Mutating a minibinder against an FHA domain-containing protein

The target is an FHA domain-containing protein from Pycnococcus provasolii, possibly just one domain of it.

Target sequence: MISSTRCGFPSKNNVAAHPRRLCRPRLTLEKAASARCLRTSALRLIPSGSGDCGHLYDDPSECPTLPDIITLPDAGTSLLVGREVDGEGCIALPTVSGVHARVDVSGNGGVTVTDLDSTNGTYVENDTCDANRPTPLQVGKTVTFGDPFLAKFTLVDDSE

Starting binder sequence: MEEEEDREFEERIDEMTELMEKIKKLAGDDSFSPEQERRFKRRIRYFRKSYDEAKDSEERREGIREALEIFARQFERFLRKLRKRREKSQ

A model of the two together, with the target as the first chain:
Amino acid sequence: MISSTRCGFPSKNNVAAHPRRLCRPRLTLEKAASARCLRTSALRLIPSGSGDCGHLYDDPSECPTLPDIITLPDAGTSLLVGREVDGEGCIALPTVSGVHARVDVSGNGGVTVTDLDSTNGTYVENDTCDANRPTPLQVGKTVTFGDPFLAKFTLVDDSE
Amino acid sequence: MEEEEDREFEERIDEMTELMEKIKKLAGDDSFSPEQERRFKRRIRYFRKSYDEAKDSEERREGIREALEIFARQFERFLRKLRKRREKSQ
Repeated sequence: MISSTRCGFPSKNNVAAHPRRLCRPRLTLEKAASARCLRTSALRLIPSGSGDCGHLYDDPSECPTLPDIITLPDAGTSLLVGREVDGEGCIALPTVSGVHARVDVSGNGGVTVTDLDSTNGTYVENDTCDANRPTPLQVGKTVTFGDPFLAKFTLVDDSE
Repeated sequence: MEEEEDREFEERIDEMTELMEKIKKLAGDDSFSPEQERRFKRRIRYFRKSYDEAKDSEERREGIREALEIFARQFERFLRKLRKRREKSQ
């Protein structure tokens, strides 16, 4: 899928990810990568960690940037999150498990996070999520996928 | 007070370091590898350095204290898994 999908539907293997659309910084309400049939969600996980990377790298030039905003899918659907997950939930960091967690959006817009037995754990605010048990995540609160510096996100609701 | 929180930060780090050394002696390399030890020590070194560098910013120091608590929970999670493995193999 070379940019064949104008808005970033990442076909498998044709070039990873790429910044779809280059991530045009303004990937706004809509999601570019999720293709198609899904309805656009107004719920987002906004990166809110400090961005420090000294726990992983001695050389600051090796520091990754914070992950992109994660746009949650429409009500009634789920999103996998992890280092090896394709698409919207990809967090390409060594401190994040390949398939780390699942985020579920209920039909009424409620959000839960389920840790999928990740190596470093999933935390809502600063409390450990029990593996394989859904934990509610409310707007304004944080979820951390393993790395409190680089993979901490705040749930926001831009619905109007 | 802030001075009390700073002392608690150092005590927490010392406690985690002492526990790591104790587990390393008891668990052996198969259960706590040299690579895991290096990663633990790098994180401890980073927490000390970043906390010292943030001496003029209470906001940043508070964030570092919060991150240390998550790290401590991760270490506890690791130790719990280690004990389960030892119990099954014994």

Every structure described here, and every gain, loss or lack of change, is estimated by computation rather than measured.

What happens when we make R73N in the binder's third helix? The predicted effect is positive, and this mutant becomes the working design. Arg73 lay against target Tyr123 and hydrogen-bonded to the backbone of target Asn126. Asn73 gives up that bond but both touches Tyr123 and hydrogen-bonds to it, so a short, neutral amide seems to suit this spot.

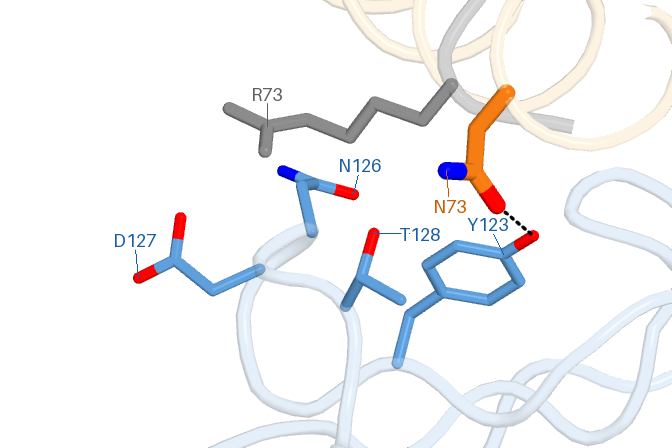
R73N is shown with the old side chain in gray, the new one in orange, and target Tyr123, Asn126, Asp127 and Thr128 in blue. Only one of the repeated predictions is pictured each time, with dashes for its possible hydrogen bonds; only those that persist from model to model count as bonds in the text.

What about Q74M, one position along? The predicted effect is strongly negative. Binder Gln74 rests against target Asn120 and hydrogen-bonds to the backbones of Asn120 and Gly146, whereas the mutant cannot be placed reliably on the target. Methionine has a similar length but no amide, which suggests that those bonds matter.

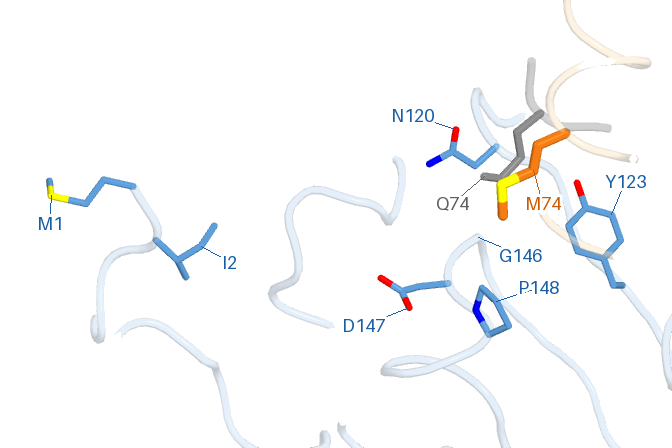
Q74M is shown with target residues including Asn120, Tyr123 and Gly146.

How does I70V, in the same helix, fare? It has a large negative predicted effect. Valine touches the same target residues as isoleucine, Tyr123, Asn126 and Pro148, and binder Asn73 even gains a hydrogen bond to target Thr128. The contacts do not explain the drop, though a side chain one carbon smaller may fill the space less snugly.

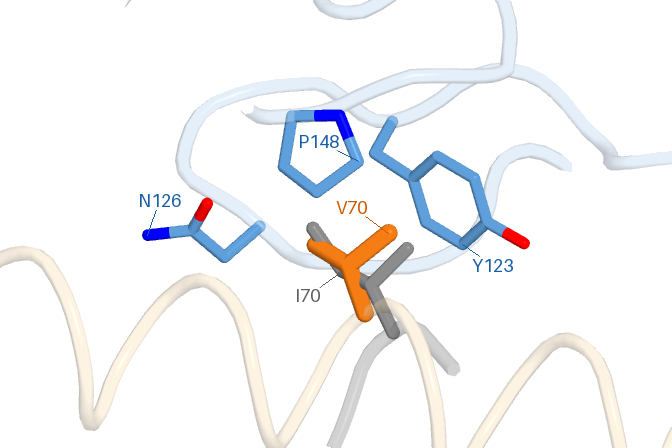
I70V appears beside target Tyr123, Asn126 and Pro148.

Suppose we return to position 73 with N73E? The predicted effect is sharply negative. Asn73 held a hydrogen bond to target Tyr123, and with glutamate no dependable binding arrangement emerges. Glutamate is longer, negatively charged and unable to donate a hydrogen bond, and any of these could be the cause.

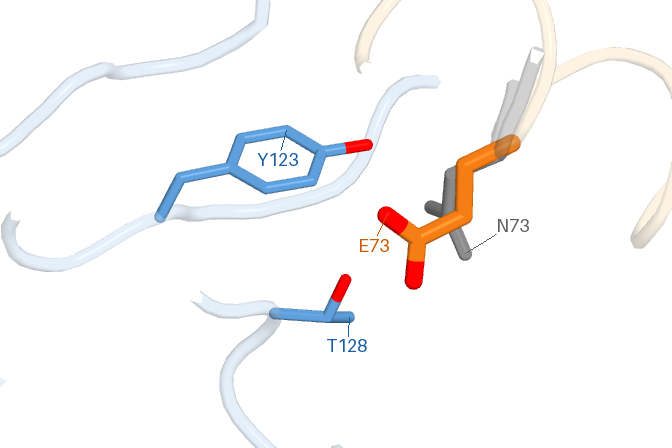
N73E is overlaid on the earlier design's pose, with target Tyr123 and Thr128.

What do A67K and Q74H do together in the third helix? Their predicted effect is strongly negative. In the working design Ala67 nestles against target Pro148 and Phe149 while Gln74 bonds to the target backbone, but the double mutant's placement is uncertain. Lysine may crowd a tight nonpolar spot, and histidine may miss the backbone partners. We cannot apportion the blame.

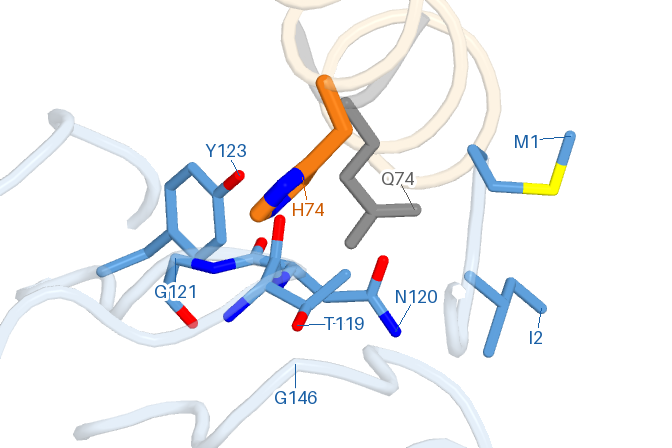
Q74H is overlaid on the earlier design's pose, with target residues including Asn120, Gly121 and Gly146.

And R60S, earlier in that helix? The predicted effect is neutral, so the working design keeps Arg60. The arginine forms a salt bridge with target Asp52, while serine makes no lasting contact. That bridge appears dispensable, perhaps because water competes well for both charges.

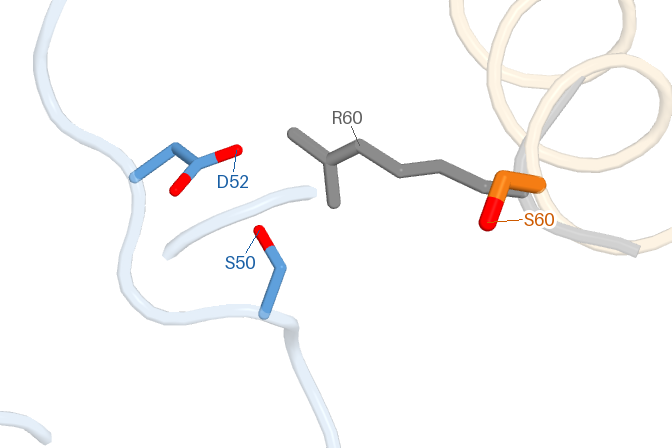
R60S is shown with target Ser50 and Asp52.

What does Q36L do in the binder's second helix? It leaves the prediction essentially unchanged and is not kept. Neither glutamine nor leucine consistently touches the target, so trading a polar side chain for a nonpolar one probably has little to act on.

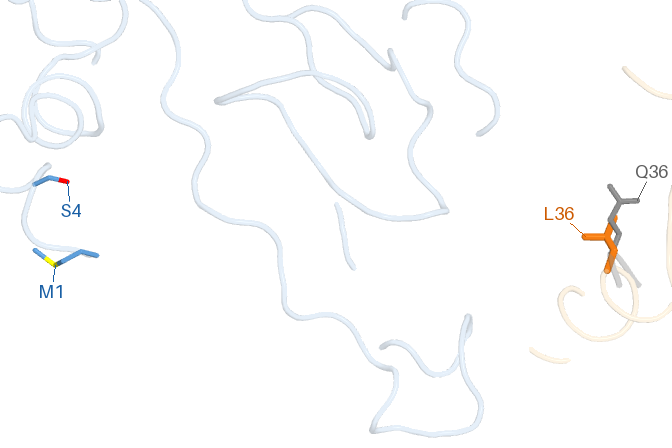
Q36L appears with target Met1 and Ser4.

Staying in the second helix, what follows from R42K? Here the predicted effect is negative. Arg42 forms a salt bridge with target Asp58 and lies along His55 and Leu56, and lysine preserves only the bridge. Elsewhere, binder Gln74 gains contact with target Tyr123, but the hydrogen bonds from binder Glu66 to target Asn126 and from binder Asn73 to Tyr123 disappear. Arginine's broad, flat end seems to offer something that charge alone does not.

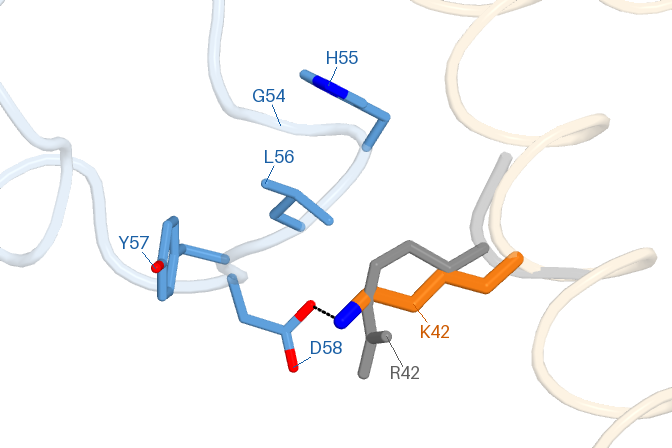
R42K is shown with the target stretch from Gly54 to Asp58.

How about Q74E? The prediction is strongly negative. Glutamine's bonds to target Asn120 and Gly146 give way to a complex that cannot be modelled with confidence. Glutamate has almost the same shape, but a charged oxygen replaces the amide's hydrogen-bond donor. A reasonable inference is that the target's backbone carbonyls need a donor here.

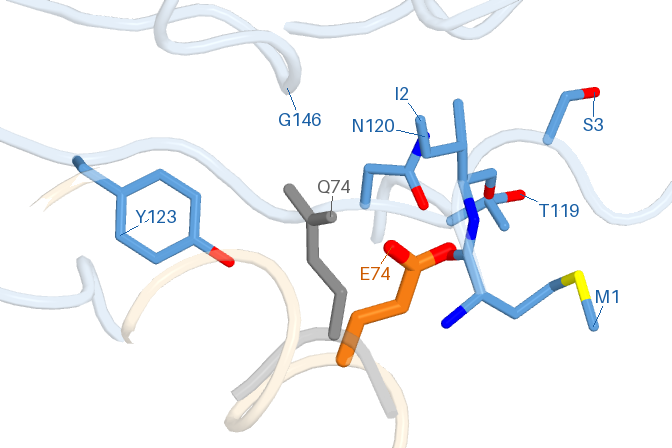
Q74E is overlaid on the earlier design's pose, with target residues including Thr119, Asn120 and Gly146.

Farther along the third helix, what comes of K81S? Its predicted effect is neutral, and Lys81 stays. Neither side chain holds a steady contact with the target in this comparison, which fits the lack of change.

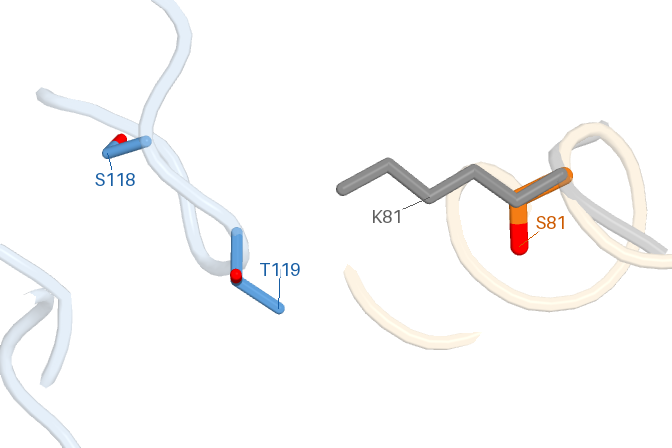
K81S appears with target Ser118 and Thr119.

What if A67Q is paired with R77K? The pair has a large negative predicted effect. Beforehand, binder Ala67 touches target Pro148 and Phe149, and binder Arg77 hydrogen-bonds to the backbone of target Ser118. Afterward, the binder has no trustworthy position. Both mutants that enlarge Ala67 fare badly, hinting at limited room, but each carries another mutation that could be responsible.

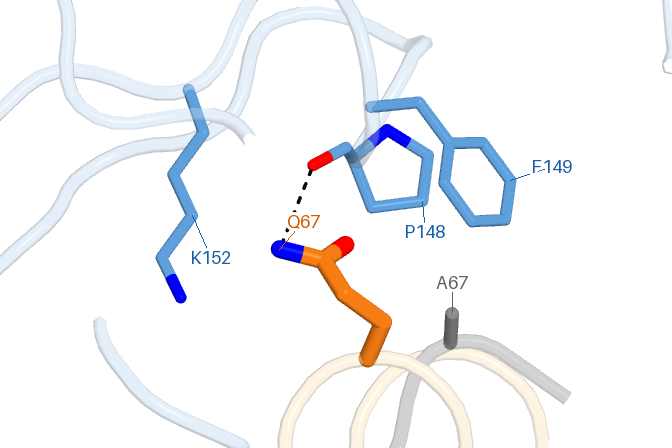
A67Q is shown with target Pro148, Phe149 and Lys152.

Where does Q74W lead? To a strongly negative predicted effect. No convincing complex emerges, and the bulky ring is unlikely to reproduce glutamine's bonds to target Asn120 and Gly146. Tryptophan does have a hydrogen-bond donor, so size and geometry probably count as well.

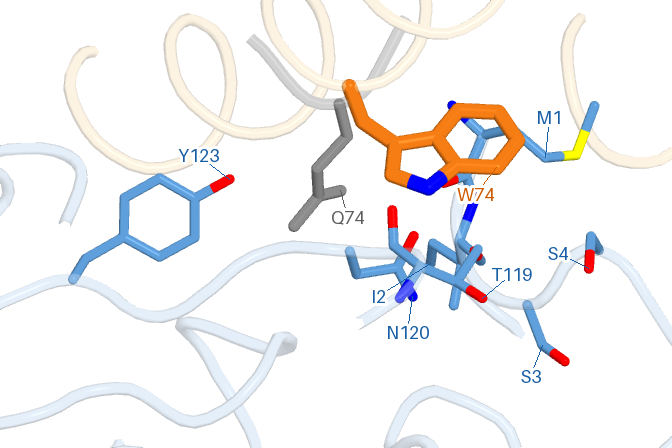
Q74W is overlaid on the earlier design's pose, with target residues including Thr119, Asn120 and Tyr123.

What would you expect from N73H? The predicted effect is neutral, and the working design retains Asn73. Histidine stays against target Tyr123 without the hydrogen bond. Meanwhile binder Glu66 trades its bond to target Asn126 for a salt bridge with target Lys152, and binder Ile70 gains contact with target Thr144. Either the Tyr123 bond is not essential or these gains offset its loss.

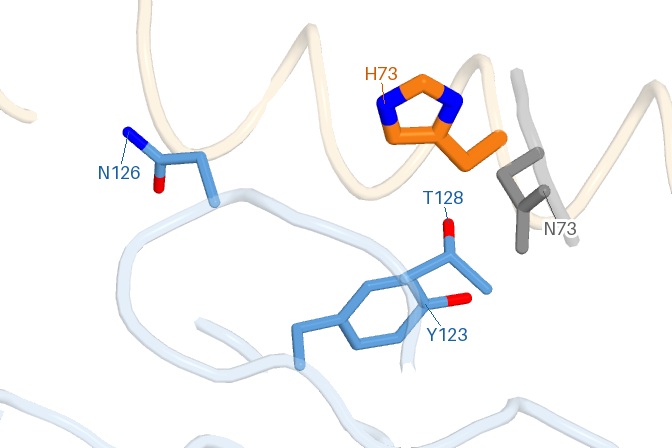
N73H appears beside target Tyr123, Asn126 and Thr128.

How does the design respond to F78L in the third helix? The predicted effect is negative. Neither residue makes lasting contact with the target, yet binder Arg42 loses touch with target Leu56 and binder Asn73 loses its hydrogen bond to target Tyr123. Phe78 may help hold the helices in the arrangement that presents those side chains.

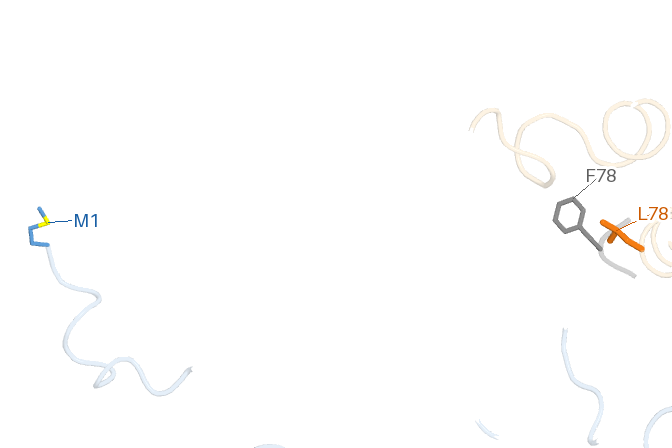
F78L is shown with target Met1.

What of G63E, also in the third helix? It has a positive predicted effect and joins R73N in the working design. Glycine had no steady target contact, and glutamate only grazes target Ser50, while binder Asn73 gains a hydrogen bond to target Thr128. So slight a touch explains little. Glutamate favors a helix more than glycine does, so a steadier helix may contribute.

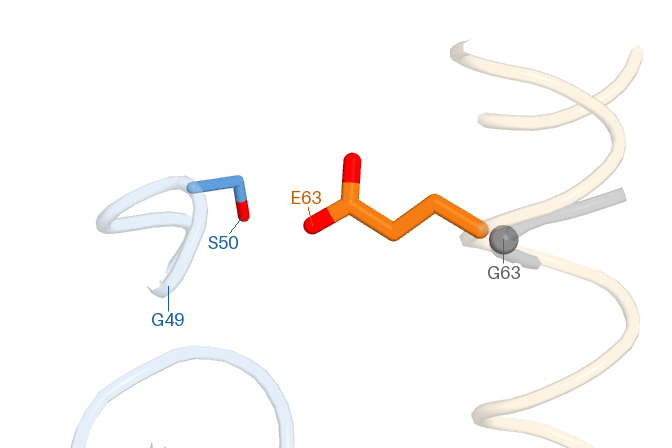
G63E appears with target Gly49 and Ser50.

What happens with R39L in the second helix and I64L in the third? Together their predicted effect is positive, and both are carried forward. Arg39 only brushed target Ile2, and Leu39 has no regular partner. Leu64 reaches target Phe149, whereas Ile64 had no steady contact. Binder Ile70 loses its contact with target Asn126, and the bond from binder Asn73 to target Thr128 goes too. Leucine's different branching may cover the Phe149 ring better, but neither mutation is tested alone.

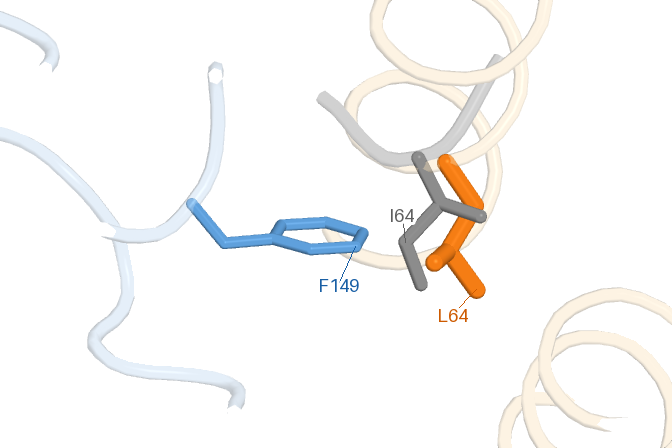
I64L is shown with target Phe149.

The best design overall carries R39L, G63E, I64L and R73N, and its predicted improvement over the start is large.

Final binder sequence: MEEEEDREFEERIDEMTELMEKIKKLAGDDSFSPEQERLFKRRIRYFRKSYDEAKDSEERREELREALEIFANQFERFLRKLRKRREKSQ

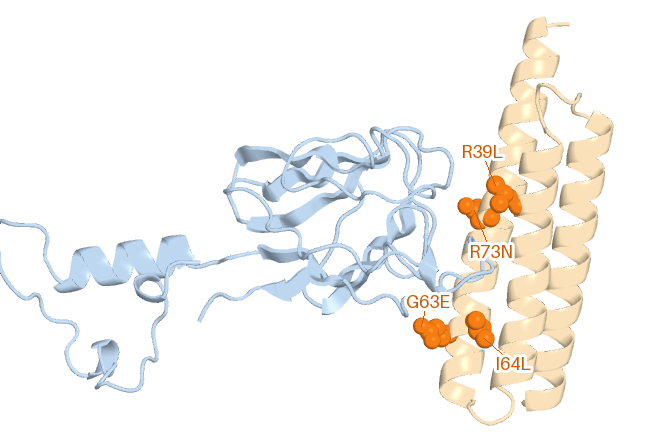
The whole final complex shows the target in pale blue and the binder in pale orange, with side chains that differ from the start as orange spheres.

So what does this target want from a binder? The predictions favor nonpolar cover for the target loop bearing Pro148 and Phe149, supplied by binder Tyr46, Phe47, Leu64, Ala67, Ile70 and Phe71. Beside that patch they favor glutamine at binder position 74, bonding to the target backbone at Asn120 and Gly146, and a neutral polar residue at 73, asparagine or histidine, against target Tyr123. At binder position 42 they favor arginine, which pairs with target Asp58 while covering His55 and Leu56.

In the final model, binder Arg77 and Lys81 also form salt bridges with target Asp115 and Asp117 respectively and bond to nearby backbone. Their importance is less clear, since Arg77 is never changed alone and Lys81, like Arg60, tolerates serine in an earlier design. Binder Glu63 and Phe78 are favored despite little or no direct contact.

The predictions argue against replacing Gln74, shortening Ile70, putting glutamate at 73, or swapping Arg42 for lysine or Phe78 for leucine. More tentatively, they favor keeping position 67 small.